Tuning a nanobody against a Streptomyces primase/polymerase domain protein

The surface this nanobody covers is built from two helical stretches and the loops beside them, where tryptophans, prolines and glycines lie among acidic side chains. It belongs to a DNA primase/polymerase bifunctional N-terminal domain-containing protein from Streptomyces. All structures and binding outcomes here are computed predictions, with no measurements behind them.

Target sequence: MSIWAPAGSGTRGAGDGRGTSGGGRDAGGRGPGGPGRRPGREPRAGEPTGPGIQWLASAGTYPRALLALWEADPEAPAALPCGSVFDVVSVVSVFGRQMLDQLWAEGPGSGPVACHRGRTLVFAAPGTAARLPALLGWEEWGQSVPPLLCHGPGDAITVPPVSPADAGTPGSRWLLAPDARHPWLPGPEVLLWACVRAARAAASPEARGSIFLHADQGANVYDVSRRR

Starting nanobody: EVQLVESGGGVVQPGRSLRLSCAASGFTISSYGMHWVRQAPGKGLEWIGNILRDGITFYNPSLKSLVTISRDDSTNTLYLQMNSLRAEDTAIYYCARRHARPVLTSIEGMFTYWGKGTLVTVSS

Predicted complex (target, then binder):
């Protein structure tokens, strides 16, 4: 018995006519440019899907209790521990937008991303929080990167609700909500690349004024640390 | 039309090396970030790494010492070099081109164009 889907599939949503359940390629939906993908419910950018909620809960000490809490109160925020399922890199949102522009336009992409109280929370592979600050210390542009809060083992972060209120909740929301049980997560080298490119992009209009260039020359207190 | 065709798979003994190829047509390979992804039997997709337009590479940390991604712009071909192969490297290997705008966080949702895959079997 073959343990492989013979059509080169192996993805549920992108399978090539393969034995993936429900979410497999729809032969009538569109022509394949690769394994193909069944058209289905589009995830809403502001809402995690069922598999995404399961992923978030898997970070918690009591995943089933957290799932039950969110089923009863989908607008509840939660504090989730970092370090096992994901790390989180937090940065002021002005800079965070520039990082995401690099990741999405030129880079390998991102995993889940949230905003919380003026900060962008970039979900990252476990181990990123331990490595990223040291890697930045070796970069020419590292001093131009605003202070990062790198959350790993022993840290927790507040995630936005799994279902935001209809009126919109300013200051806490998903920019790219998790939609898979195992999302792709950028590692420290990817996020280093994004930080450096964002810092360089912020310096591109150097004709703007000497004040910003002077502030970038190492007079800044640059604090890249993990929080507990 | 955009096509990606992987080749170079087959049966190989543990400890050996293997180079996979991905021939691209319908676009210039150096104008896009290109990725390698694999799926072991009964498992989900695993991202191996990529090469960006400017030649910068990123790798899955668990595979970083075992793989190298390169491309040849003159033949419009992407390569995956794999060393010290083990039974756990048995998988279907795909090359892929990323979605221009991210709307999904899953590996299968990140990529717009995929090859059909090439099977690598590592067995004695």
């Amino acid at each position: 018995m073959s343990i492989w889907a013979p059509a080169g599939s192996g993805t549920r949503g992108a399978g090539d006519g393969r034995g993936t359940s429900g979410g497999g390629r729809d032969a009538g939906g569109r022509g394949p440019g690769g394994p193909g993908r069944r058209p289905g419910r589009e995830p809403r950018a502001g809402e995690p899907t069922g598999p995404g909620i399961q992923w978030l809960a898997s970070a918690g000490t009591y995943p089933r209790a957290l799932l039950a809490l969110w089923e009863a109160d989908p607008e509840a925020p939660a504090a989730l521990p970092c370090g096992s399922v994901f790390d989180v890199v937090s940065v002021v949102s002005v800079f965070g937008r520039q990082m995401l522009d690099q990741l999405w336009a030129e880079g390998p992409g991102s995993g889940p991303v949230a905003c919380h109280r003026g900060r962008t929370l970039v979900f990252a592979a476990p181990g990123t929080a331990a490595r990223l600050p040291a890697l930045l210390g070796w970069e020419e542009w590292g001093q131009s990167v605003p202070p990062l809060l790198c959350h790993g083992p022993g840290d927790a972060i507040t995630v936005p609700p799994v279902s935001p209120a209809d009126a919109g909740t300013p200051g806490s929301r998903w920019l790219l909500a998790p939609d898979a049980r195992h999302p792709w997560l950028p590692g420290p080298e990817v996020l280093l690349w994004a930080c450096v490119r964002a810092a360089r992009a912020a310096a591109s209009p150097e004709a703007r004024g000497s004040i910003f260039l002077h502030a970038d020359q190492g007079a800044n207190v640059y604090d890249v640390s993990r929080r507990r | 039309e955009v096509q990606l065709v992987e080749s170079g798979g087959g049966v190989v003994q543990p400890g050996r090396s293997l180079r996979l190829s991905c021939a691209a047509s319908g676009f210039t390979i150096s104008s896009y970030g290109m990725h390698w992804v694999r799926q072991a039997p009964g498992k989900g997709l695993e991202w191996i790494g990529n090469i960006l337009r400017d030649g910068i590479t990123f790798y899955n940390p668990s595979l970083k010492s075992l793989v190298t991604i390169s491309r040849d712009d003159s033949t419009n071909t992407l390569y995956l070099q794999m060393n010290s192969l083990r039974a756990e490297d048995t998988a279907i290997y795909y090359c892929a081109r990323r979605h221009a705008r991210p709307v999904l966080t899953s590996i299968e949702g990140m990529f717009t164009y995929w090859g059909k895959g090439t099977l690598v079997t590592v067995s004695s």

Residues are numbered sequentially along each chain, not by an antibody scheme. At the start, the binder's CDR2 loop lies against target E106 to P108 and the helix carrying W193, while its CDR3 loop reaches target W104, D179 and W184. Each design makes one change to the working design, the best one so far.

1. How does predicted affinity respond to S106A? Result: It falls sharply. Binder S106, in CDR3, only grazes target D179 and A180, yet without its hydroxyl the binder cannot be placed reliably on the target. Such light contacts do not explain the loss, though serine may help shape the loop. The starting sequence remains the working design.

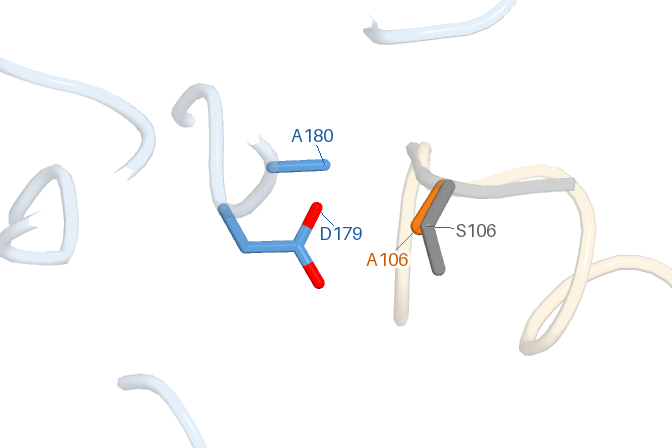
S106A laid onto the earlier pose, with the old side chain gray, the new one orange, and target D179 and A180 blue. Throughout, dashed lines are the polar contacts of just the one model drawn; the discussion ignores those that don't recur across predictions.

2. Is the binder expected to attach better after E108R? Result: Yes, it is predicted to attach better. Binder E108, in CDR3, brushes target R12 and R37. With arginine the binder shifts, and the new side chain finds no lasting partner, so direct contacts do not explain the gain. E108R enters the working design.

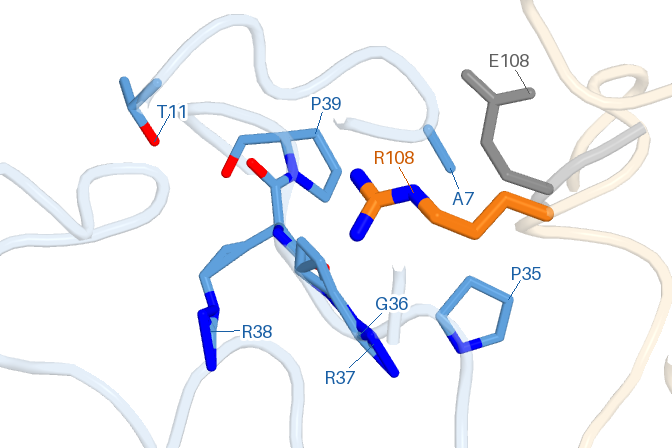
E108R, with target A7, T11 and P35 through P39.

3. Is S106D predicted to strengthen or weaken binding? Result: It is predicted to weaken it greatly. In the working design, the backbone of binder S106 hydrogen-bonds to target D179. With aspartate, no dependable bound arrangement emerges. Repulsion from D179 is plausible, but neutral alanine also fares badly, suggesting a need for serine's small, polar side chain. S106 stays.

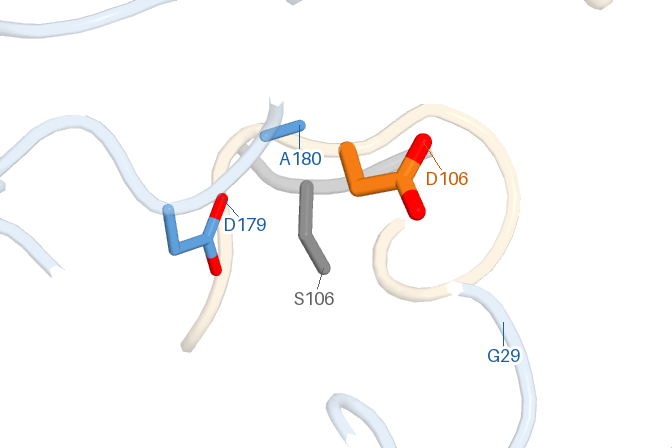
S106D, with target G29, D179 and A180.

4. Does T105S improve predicted recognition of the target? Result: No, predicted recognition is much worse. Binder T105, in CDR3, nestles against target G111, P112 and L176, hydrogen-bonds with D179, and pairs its backbone with that of W184. Serine gains a bond to the target's A177 backbone but loses G111, the W184 bond and part of the D179 network. As the binder moves, its L52 meets target E106 and its R98 leaves target P108. Threonine's methyl group, which serine lacks, probably helps seat the loop. T105 stays.

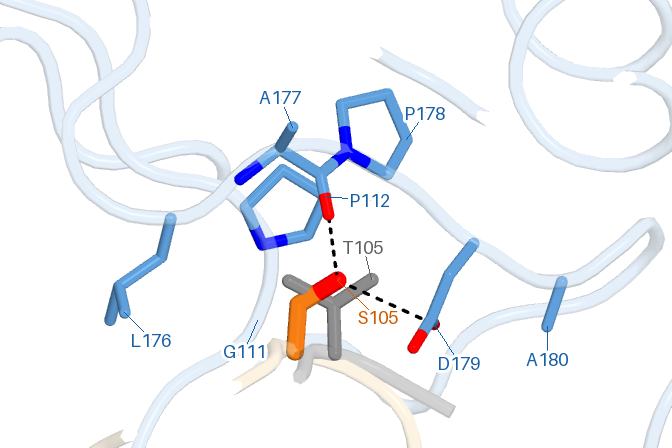
T105S, with target G111, P112 and L176 through A180.

5. At your best estimate, does T112E strengthen, weaken or preserve binding? Result: It strengthens binding, by this prediction. Binder T112, late in CDR3, has no consistent target contact, and glutamate only skims target G8 as the binder repositions. That is too little to explain the improvement. T112E joins E108R in the working design.

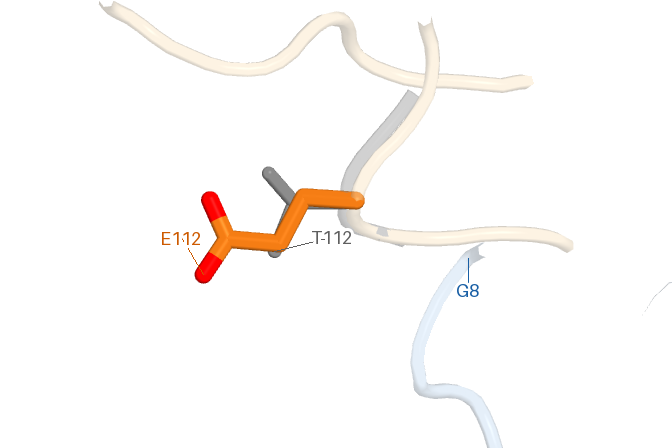
T112E near target G8, with the old binder laid onto the new pose.

6. With E112 now in the binder, what does T105S do to predicted affinity? Result: Predicted affinity drops steeply. This time serine retains threonine's contacts with target G111, P112, L176 and D179, and adds a bond to the A177 backbone. Binder P102 also reaches target L176. However, the backbone bond to target W184 disappears again, and binder R98 no longer rests against target P108 and G109. Keeping the hydroxyl seems insufficient without threonine's branched shape, so T105 stays.

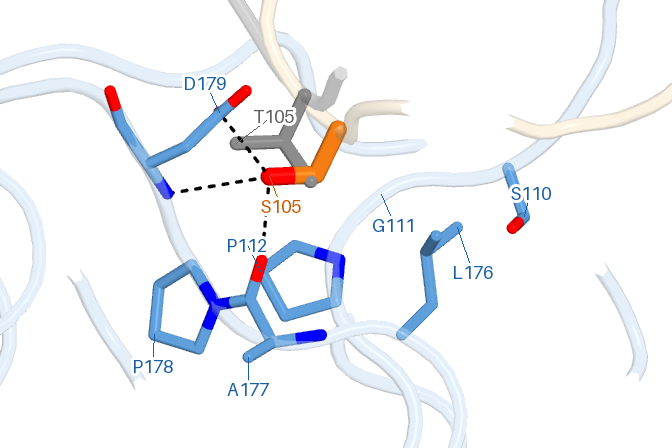
T105S, with target S110 through P112 and L176 through D179.

7. Would you expect the binder to attach better after L104S? Result: Yes, modelled attachment improves. Binder L104, in CDR3, lays a hydrophobic side chain against charged target D179. Serine hydrogen-bonds to it instead, probably a better match for a carboxylate. In the adjusted pose, binder R98 gains a bond to the target's P108 backbone, and binder P102 meets target L176. L104S is carried forward.

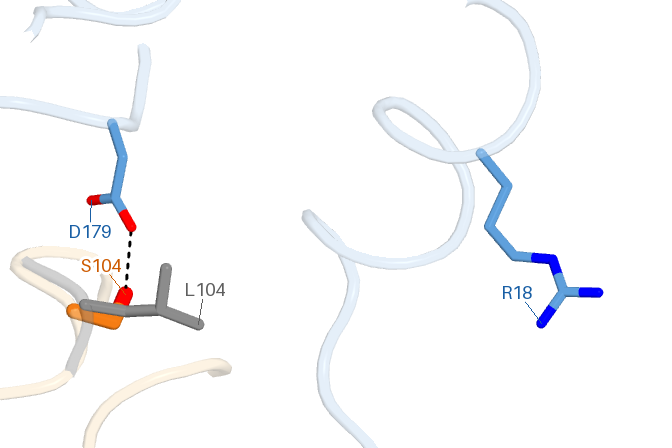
L104S, with target R18 and D179.

8. Is the F58Y design predicted to bind more strongly or more weakly? Result: It is predicted to bind far more weakly. Binder F58, in CDR2, sits among target P108, E189, V190 and W193. Tyrosine keeps all but P108. The binder shifts, losing its K64 salt bridge to target E189, its R98 bond to the target's P108 backbone, and its I107 contact with target W184. The added hydroxyl may not fit this largely nonpolar site. F58 stays.

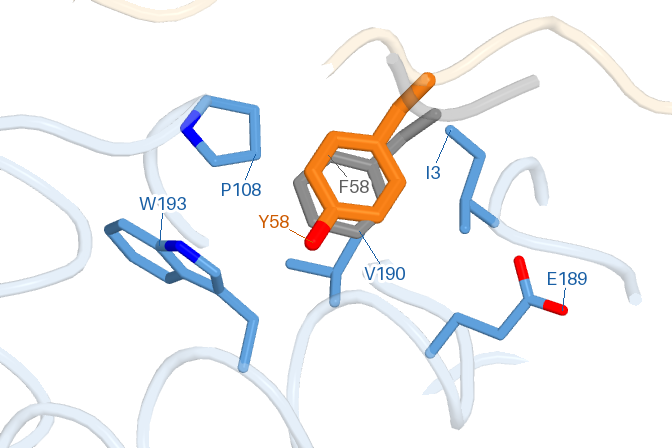
F58Y, with target I3, P108, E189, V190 and W193.

9. Does F58W confer better recognition of the target? Result: No, computed recognition worsens greatly. Tryptophan still touches target P108, V190 and W193 but gives up E189. Again binder K64 parts from target E189, and binder I107 from target W184. Both larger aromatics cost these same contacts, which suggests that extra bulk here displaces the binder. The working design keeps F58.

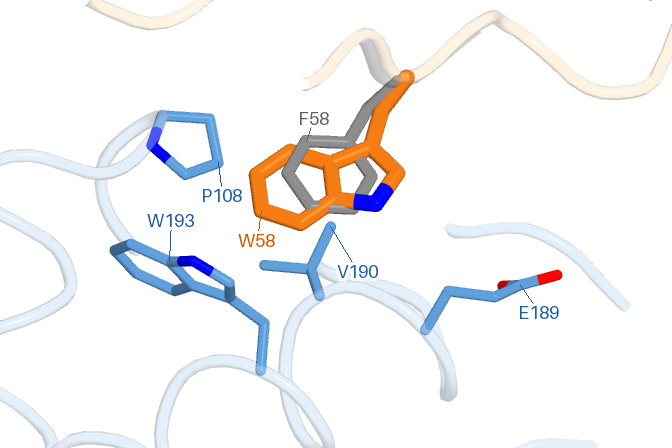
F58W among target P108, E189, V190 and W193, with the old binder laid onto the new pose.

10. Would you estimate that N50H strengthens, weakens or preserves binding? Result: It weakens predicted binding. Binder N50, in CDR2, makes only glancing contact with target P108, whereas histidine presses against G107 and P108. Meanwhile, hydrogen bonds are lost from binder R98 to target P108 and from binder S106 to target D179. The ring appears to gain local contact by nudging CDR3 off its partners. N50 stays.

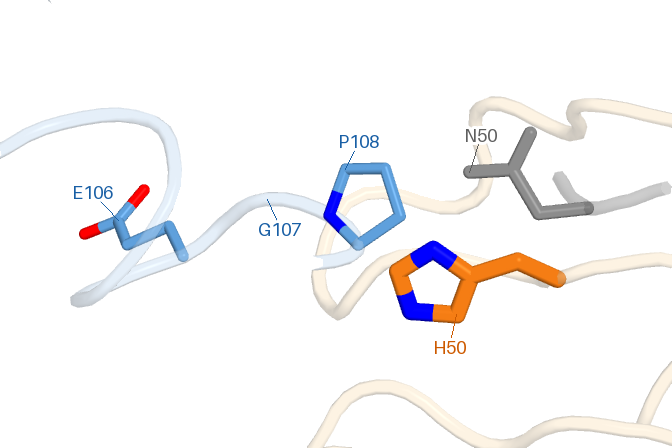
N50H, with target E106, G107 and P108.

11. What happens to predicted affinity with R101Y? Result: It holds about steady. Binder R101, in CDR3, lightly touches target W104. Tyrosine does likewise and also grazes target I3, with a shift in pose. Neither side chain engages closely, which may be why the swap is tolerated. The working design keeps R101.

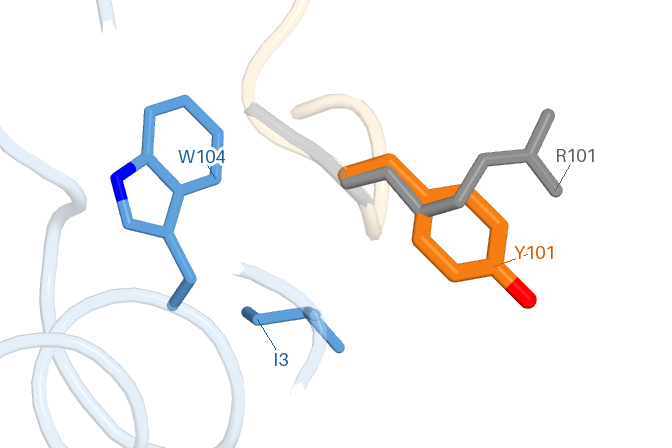
R101Y, with target I3 and W104.

12. Can you say whether the binder attaches better after M110G? Result: No, it is predicted to attach far less well. Binder M110, in CDR3, leans on target W184, a contact that glycine has no side chain to maintain. The binder resettles and its D54 forms a salt bridge with target R197, but its R98 loses hold of target W104 and G107. Lost hydrophobic contact and a more flexible loop may both contribute. M110 stays.

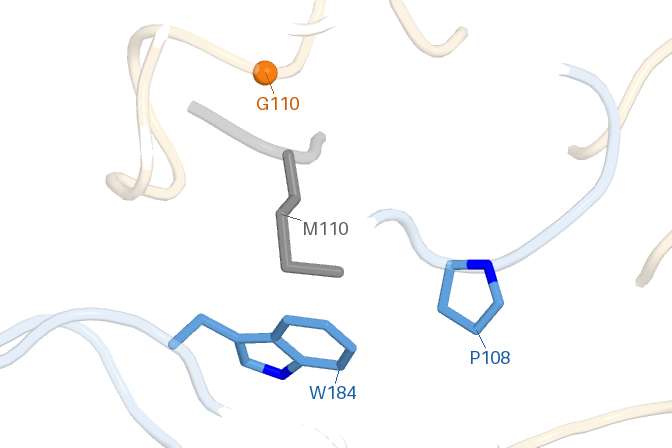
M110G, with target P108 and W184.

13. Is R108S predicted to strengthen or weaken binding? Result: Neither; predicted binding stays about the same. Binder R108 has no stable partner, while serine settles against target T11 in a shifted pose. Since serine roughly matches arginine, the earlier gain may owe more to removing glutamate than to adding positive charge. R108 stays.

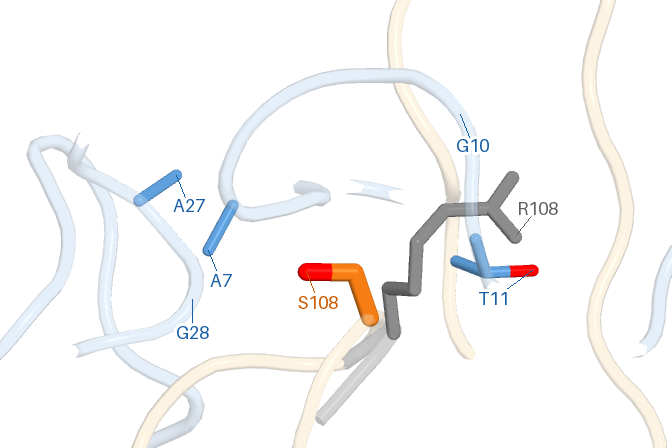
R108S near target A7, G10, T11, A27 and G28, with the old binder laid onto the new pose.

14. Does T105E improve recognition of the target? Result: No, predicted recognition is far worse. Glutamate keeps threonine's backbone bond to target W184 and reaches P183, but loses L176 and some hydrogen bonding to D179. It also brings a negative charge close to that aspartate. Binder D54 gains a salt bridge to target R197, while binder R98 loses its bond to target P108 and binder I107 leaves target W184. Repulsion and extra length probably both hurt. T105 stays.

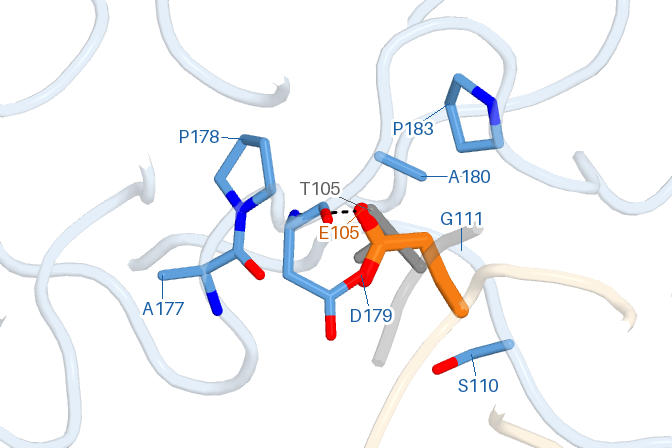
T105E, with target S110, G111, A177 through A180, and P183.

The best design overall is L104S/E108R/T112E. It is predicted to bind far better than the start, and its interface is modelled with confidence.

Final nanobody: EVQLVESGGGVVQPGRSLRLSCAASGFTISSYGMHWVRQAPGKGLEWIGNILRDGITFYNPSLKSLVTISRDDSTNTLYLQMNSLRAEDTAIYYCARRHARPVSTSIRGMFEYWGKGTLVTVSS

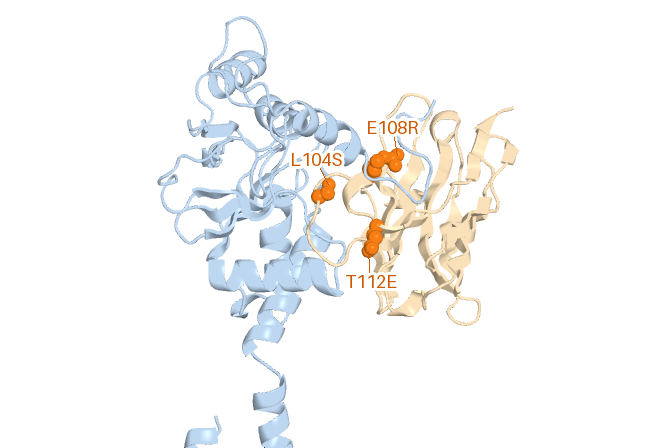
The whole final complex, with the target pale blue, the binder pale orange, and side chains that differ from the start as orange spheres.

Around target D179, the predictions favor small, uncharged hydrogen-bonding residues: binder S104, T105 and S106. They favor threonine over serine or glutamate at binder position 105, and serine over alanine or aspartate at 106.

On the nonpolar patches, they favor binder M110 against target W184, and binder F58, rather than a larger aromatic, against target P108, V190 and W193. Binder R98 bonds to the target backbone, while binder R53 and K64 form salt bridges with target E106 and E189, respectively. These three are never changed, so their value is inferred from contacts.

At the binder's margins, position 101 accepts arginine or tyrosine, 108 does better with arginine or serine than glutamate, and 112 prefers glutamate to threonine. The predictions argue against acids beside target D179, glycine at binder position 110, and added bulk at binder positions 50 and 58.